Designing a minibinder against an anti-sigma factor antagonist

The target, an anti-sigma factor antagonist: MKTEFEITDNILIAKLSGEIDHHEAADIRSDIDGTYAAFKKKHIIMDFSGVSFVDSSGIGVIMGRYKKTAENGGITAICGCSEYLRSILYMAGIFTIVKEAKNKEDAVKLVKRLEAAESGEIFQEEKEAE

The starting minibinder: MSEEEARRELEEMLERARGSVSPELYREFREEAEKSSPETVSWVVSAFADMEEEGVDDEVILIVLLKMMLNNR

Computed backbone of the complex, before any changes:
């Protein structure tokens, strides 16, 4: 499997293809994490427009990237899911934690919007004793 | 895996997670798992293990999988 990468601002966009299963998970993880670290990005968008299926190891790949960005203060989003795949991920509970957009362009807008809201709303919502 | 094996594995995973999650989330998760089909429990075990291997916090794991079980009622 070949993961394709695009960079915009502080966002790494990773386009995945095919079935994401136990055989592919390690390579996908390595490729995304290596590129994320090498380019020092904050956010990850996983473009699923070429993905036909995920199993529990695919859930792990998704959630592992969520953990990586969360540790760095960043956001993970998924985009481009077919109706079938989106239903699988929704039913699996993924979108409780990971953000969803229809396509790559909308995902970039979503991440930028959430980043801006976080910097303003987080300070407004916290009542610090400090 | 058999239903018995899946539920035994889940019990072991939940015991490891017990101290890492809120008591309310733990109880809700166990309640839903008891109601869930063997197929759902098997998926939960597999996904739990895969997320733990990735280093995802147990509380996040339980939140995601609780939603999955609720969606699959």
């Amino acid at each position: 499997m070949k993961t394709e990468f695009e960079i915009t601002d502080n966002i790494l966009i990773a386009k995945l293809s095919g079935e994401i299963d136990h055989h592919e998970a390690a390579d996908i993880r390595s490729d995304i994490d290596g590129t994320y670290a090498a380019f020092k990005k904050k956010h990850i968008i996983m473009d699923f427009s070429g993905v036909s299926f995920v199993d529990s190891s695919g859930i792990g790949v998704i959630m592992g990237r969520y953990k990586k960005t969360a540790e760095n203060g960043g956001i993970t989003a998924i985009c481009g899911c077919s109706e079938y795949l989106r239903s699988i991920l929704y039913m699996a509970g993924i979108f409780t934690i990971v953000k969803e957009a229809k396509n790559k362009e909308d995902a970039v807008k979503l991440v930028k919007r959430l980043e801006a809201a976080e910097s303003g709303e987080i300070f407004q919502e916290e009542k610090e004793a400090e | 895996m058999s239903e018995e094996e899946a539920r035994r594995e889940l019990e072991e995973m939940l015991e490891r997670a017990r101290g890492s999650v809120s008591p309310e989330l733990y109880r809700e998760f166990r309640e839903e798992a008891e109601k869930s089909s063997p197929e759902t429990v098997s998926w939960v075990v597999s996904a739990f293990a895969d997320m733990e291997e990735e280093g995802v916090d147990d509380e996040v794991i339980l939140i995601v999988l609780l939603k999955m079980m609720l969606n699959n009622r």

Nothing here has been tested in a lab, so all structures and all effects on binding are computed predictions.

What does E54→Y, in the binder's third helix, do to the starting design? Predicted binding is far weaker. E54 forms salt bridges with the target's R29 and R65 and lies against its G60 and G64, whereas the tyrosine candidate has no reliable placement. A bulky, neutral ring probably cannot replace a carboxylate between arginines. The start remains the working design.

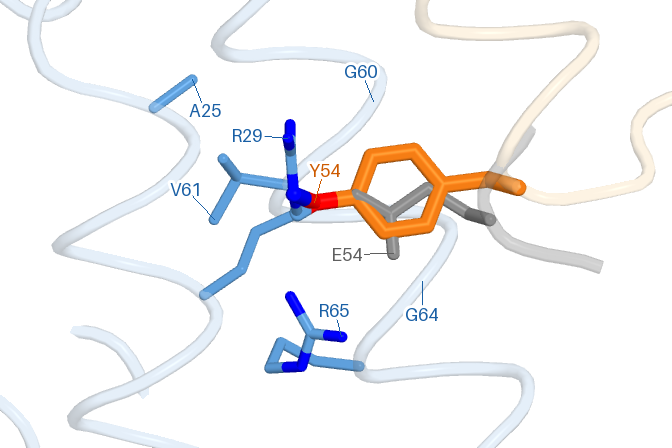
E54→Y near target residues R29, G60, G64 and R65, with the old side chain gray, the new one orange and the target's residues blue. Each close-up shows one of several predicted models, with close polar atoms joined by dashes; the text follows the consensus of the predictions, so the two can differ.

How does the binder fare with E3→D in its first helix and L70→K in its fourth? This candidate ranks worse and is set aside. Neither original residue touches the target steadily, so the contacts do not explain the result, and the new complex is uncertain. Either change might unsettle the binder's own fold.

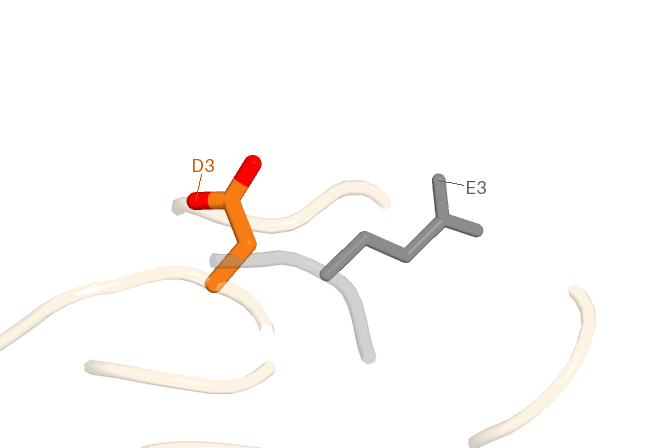
E3→D, with no target residue near enough to be drawn.

What follows from I63→Y in the binder's fourth helix? The modelled interaction gets weaker, so isoleucine stays. I63 only grazes the target's T96 and I97, and with tyrosine the binder's position is in doubt. The larger ring may be hard to accommodate at this edge of the interface.

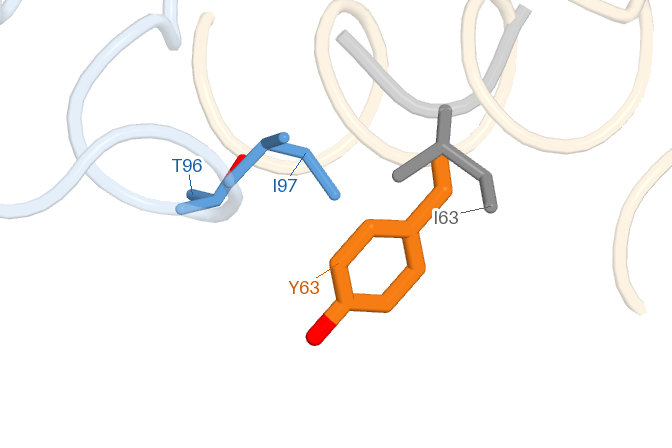
I63→Y beside target residues T96 and I97.

Suppose A47→E in the binder's third helix is paired with V64→T in its fourth: what happens? The result is a far poorer predicted binder, and neither change is kept. A47 just brushes the target's S56, while V64 nestles against its M63, G93 and I97. The candidate has no dependable pose. Burying a charge at 47 or a hydroxyl at 64 could each be costly, but this pairing cannot separate them.

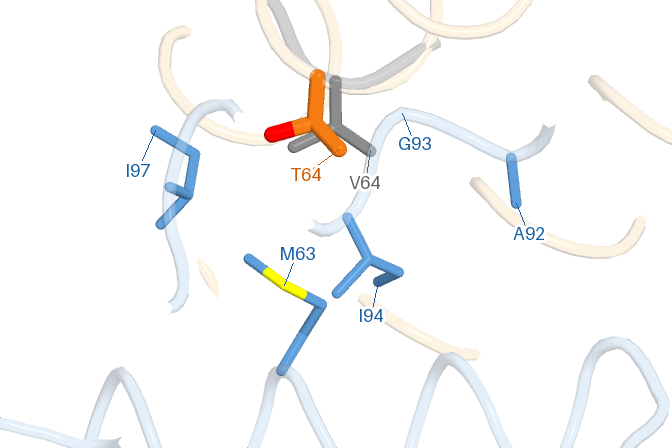
V64→T, overlaid on the earlier design's pose, among target residues M63, A92, G93, I94 and I97.

What is the effect of M68→W in the binder's fourth helix? Predicted binding is greatly reduced, and methionine is retained. M68 rests on the target's A92, but the tryptophan candidate cannot be placed with confidence. Both side chains are hydrophobic, so shape is the likelier problem: a flexible chain can adapt where a broad, rigid ring cannot.

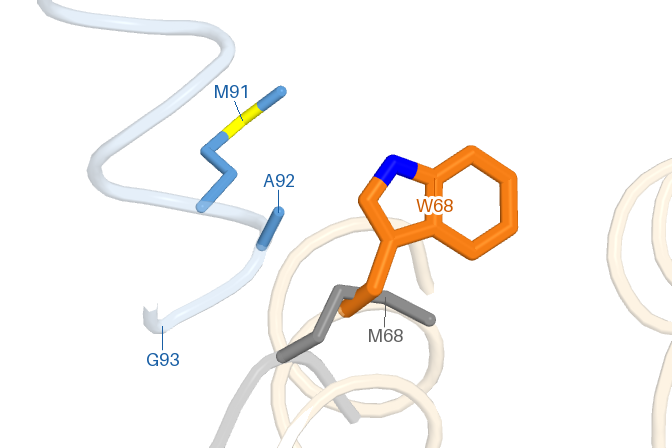
M68→W next to target residues M91, A92 and G93.

How does K67→F, one residue earlier in the binder, compare with the working design? It ranks worse and is dropped. The binder's K67 lies across the target's G93, and with phenylalanine the arrangement becomes uncertain. Lysine can lay its carbon chain on a surface while keeping its charged tip in water, which may suit this spot better than a ring.

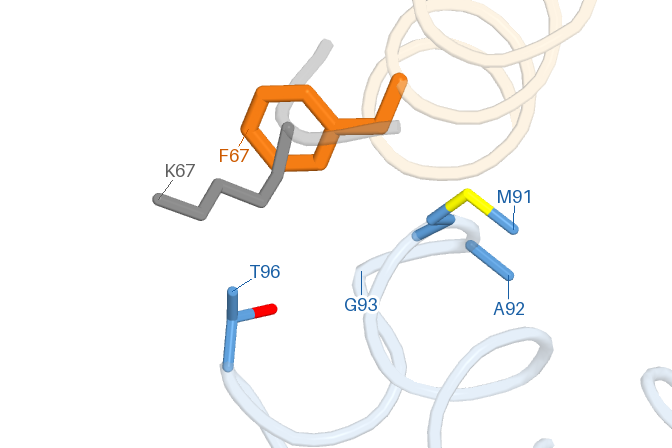
K67→F near target residues M91, A92, G93 and T96.

What comes of V56→I, in the loop between the binder's third and fourth helices, together with N72→S near its end? The modelled interaction gets much weaker, and the working design stands. V56 touches the target's M63, and N72 hydrogen bonds to the backbone of its M91. No trustworthy pose emerges for the candidate. Isoleucine might crowd the loop, or serine might be too short to make the bond; neither is tested alone.

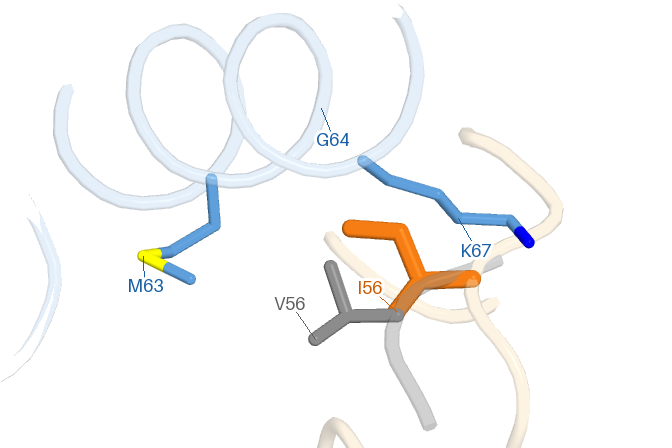
V56→I beside target residues M63, G64 and K67.

And what of A47→V alone, in the binder's third helix? Predicted binding is much stronger, and this becomes the working design. Where alanine hardly reaches the target's S56, valine sits against both S56 and I59. Elsewhere, the binder's V60 gains contact with the target's Y66 and its V64 with I94, although its D50 loses some packing against S57. The added methyl groups seem to fill a gap and settle the fourth helix more closely on the target.

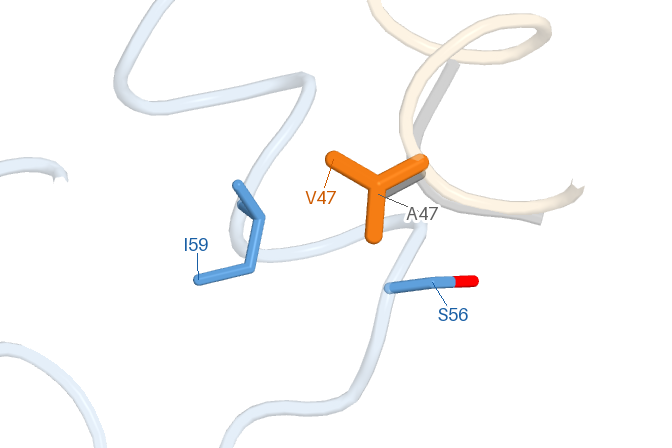
A47→V facing target residues S56 and I59.

With V47 in place, what does L70→K do by itself in the binder's fourth helix? The candidate ranks far worse, so leucine stays. Neither side chain has a steady contact with the target, yet the binder's V64 loses touch with the target's I94. The effect appears indirect: leucine may help hold the helix in position in a way that a charged lysine cannot.

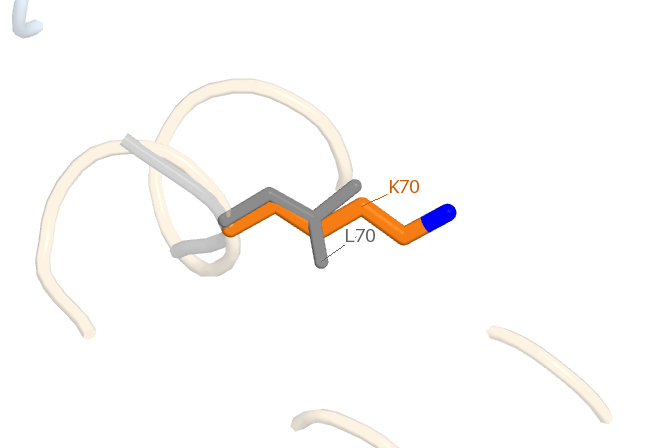
L70→K, with no target residue within drawing range.

How does the design respond to V47→R in its third helix plus D57→N in the following loop? Predicted binding is far weaker, and both changes are discarded. V47 fits against the target's S56 and I59, and D57 makes a salt bridge with the target's K67; the candidate's placement is unresolved. Arginine may be too long and charged for the valine's space, and asparagine lacks the charge for a salt bridge. Either could be responsible.

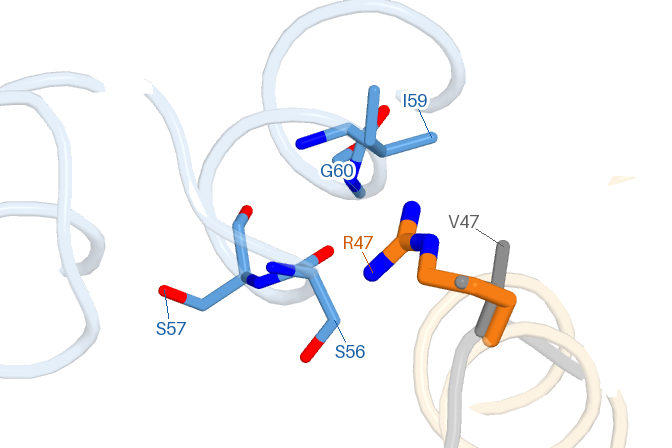
V47→R, superimposed on the earlier design's pose, near target residues S56, S57, I59 and G60.

Where does V60→M, in the binder's fourth helix, leave the design? It becomes a much poorer predicted binder, so valine is kept. V60 lies against the target's Y66 and I97, while the methionine version has no convincing pose. The compact valine may already fill the room available, leaving little for a longer chain.

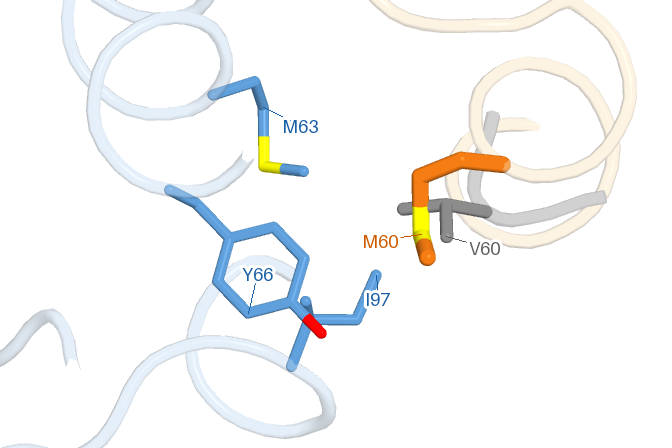
V60→M among target residues M63, Y66 and I97.

What happens with W43→F in the binder's third helix? Predicted binding is improved, and the working design now carries F43 and V47. Tryptophan contacts the target's D55 and S56, whereas phenylalanine contacts S56 and I59. Trading an acidic neighbour for a hydrophobic one plausibly suits the smaller, wholly nonpolar ring, which joins V47 on the same patch.

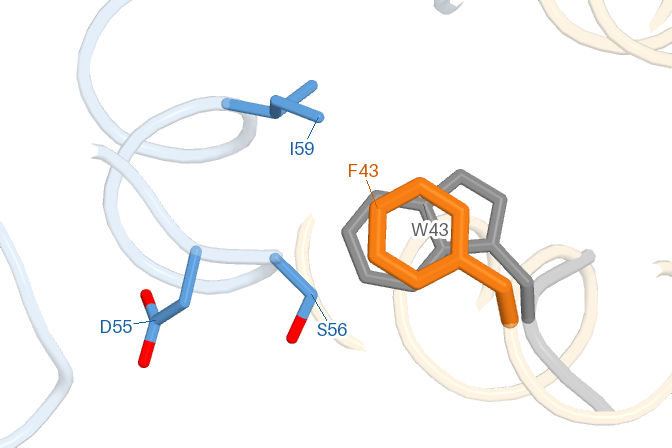
W43→F beside target residues D55, S56 and I59.

What does V56→A do in the binder's loop? The modelled interaction gets far weaker, and the change is rejected. V56 leans on the target's M63, and with alanine the complex is no longer well defined. Removing the valine's methyl groups probably gives up that hydrophobic contact and may loosen the loop.

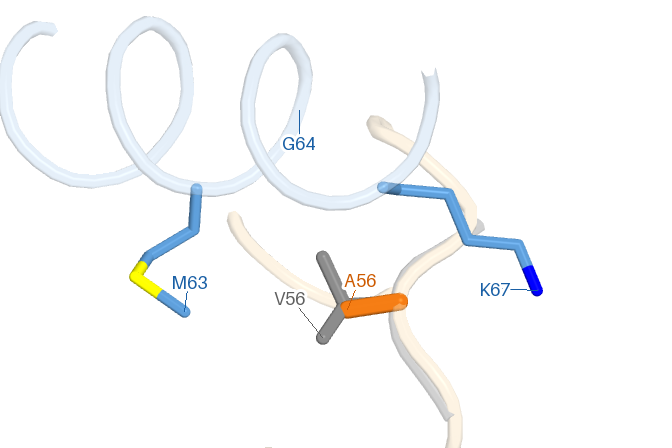
V56→A, laid over the earlier design's pose, near target residues M63, G64 and K67.

How do V44→A in the binder's third helix and G55→Q in its loop perform together? The candidate ranks far better and becomes the working design, with F43 and V47 retained. Position 44 has no steady contact with the target before or after, and position 55 only skims the target's K67 either way, so the contacts offer no explanation. Alanine favors helices more than valine does, and glutamine restricts the backbone more than glycine. The binder may therefore hold its shape better, though neither change can be credited alone.

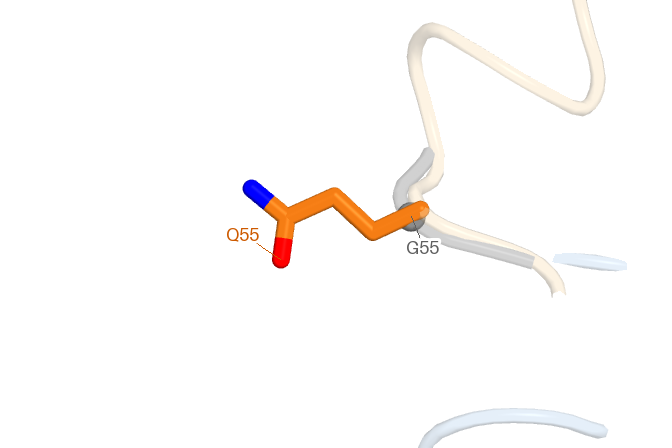
G55→Q, with no target residue close enough to appear.

What does E54→Y in the binder's third helix do in this new setting? Predicted binding is sharply reduced, and glutamate stays. E54 still pairs with the target's R29 and R65 and lies over its G60 and G64, while tyrosine again leaves the pose in doubt. The same result in two backgrounds supports the inference that this site needs the negative charge, the smaller side chain, or both.

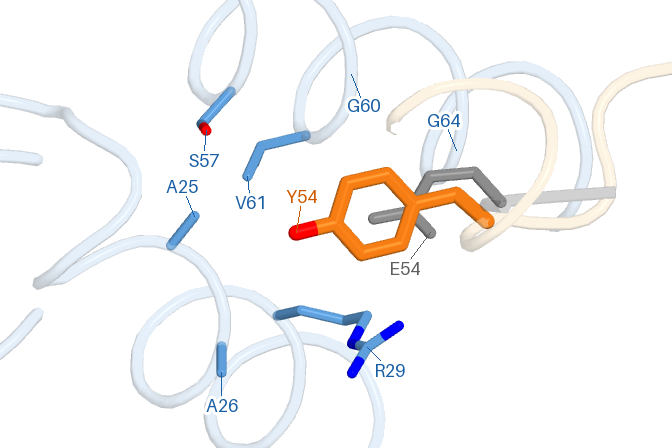
E54→Y near target residues R29, S57, G60, V61 and G64.

What is the outcome of V64→N in the binder's fourth helix? It is a far poorer predicted binder and is not carried forward. Valine sits against the target's G93, I94 and I97; asparagine gives up those contacts and hydrogen bonds to the backbone of A92 instead. That bond apparently cannot repay the lost hydrophobic packing. The earlier candidate containing V64→T fits this reading, though it also carried another change.

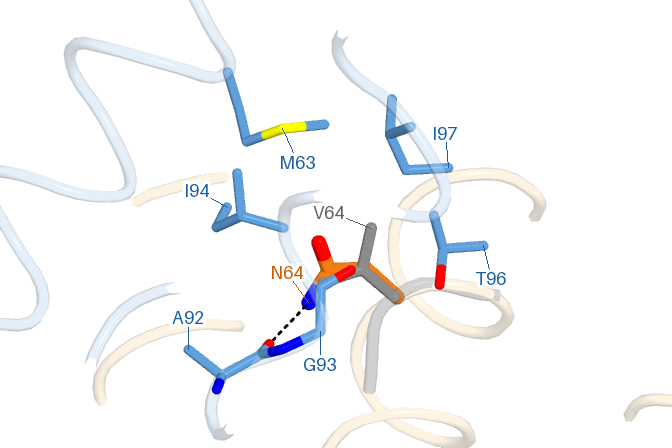
V64→N among target residues M63, A92, G93, I94 and I97.

The best design overall combines W43→F, V44→A, A47→V and G55→Q. It ranks far better than the start, and its interface is predicted with confidence.

Its sequence is: MSEEEARRELEEMLERARGSVSPELYREFREEAEKSSPETVSFAVSVFADMEEEQVDDEVILIVLLKMMLNNR

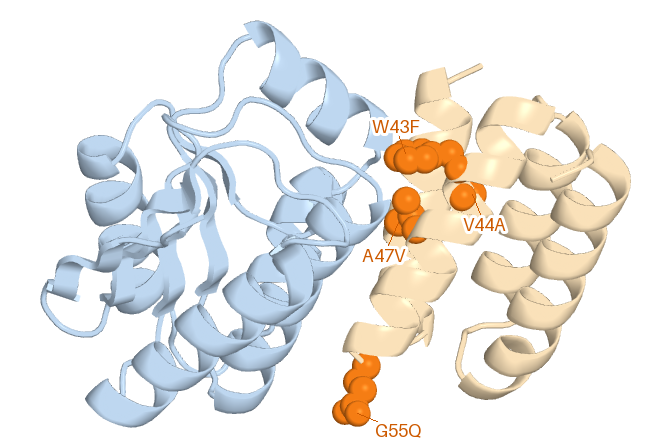
The whole final complex, with the target pale blue, the binder pale orange and the side chains that differ from the start shown as orange spheres.

For this target, the predictions favor closely fitted hydrophobic side chains on the binder's third and fourth helices and the loop between them. Phenylalanine at 43 and valine at 47 cover the target's S56 and I59. M51 and V56 meet its M63, V60 meets its Y66 and I97, and V64 meets its G93, I94 and I97. Flexible chains at binder positions 67 and 68 lie along the target's A92, G93 and T96.

Polar contacts surround this core. The binder's E54 pairs with the target's R29 and R65, and its D57 with the target's K67. Its D50 hydrogen bonds to S56 and the backbone of S57, while its N71 and N72 bond to the backbone of Y90 and M91. Of these binder positions, only 54 is changed on its own, so the case for the others rests mainly on the modelled structure. Alanine at 44 and glutamine at 55 are favored as a pair.

The predictions argue against rings in place of the binder's E54, I63, K67 or M68, a longer chain at 60, a smaller one at 56 and a polar one at 64. They also favor keeping L70, which shows that a residue can matter without steadily touching the target.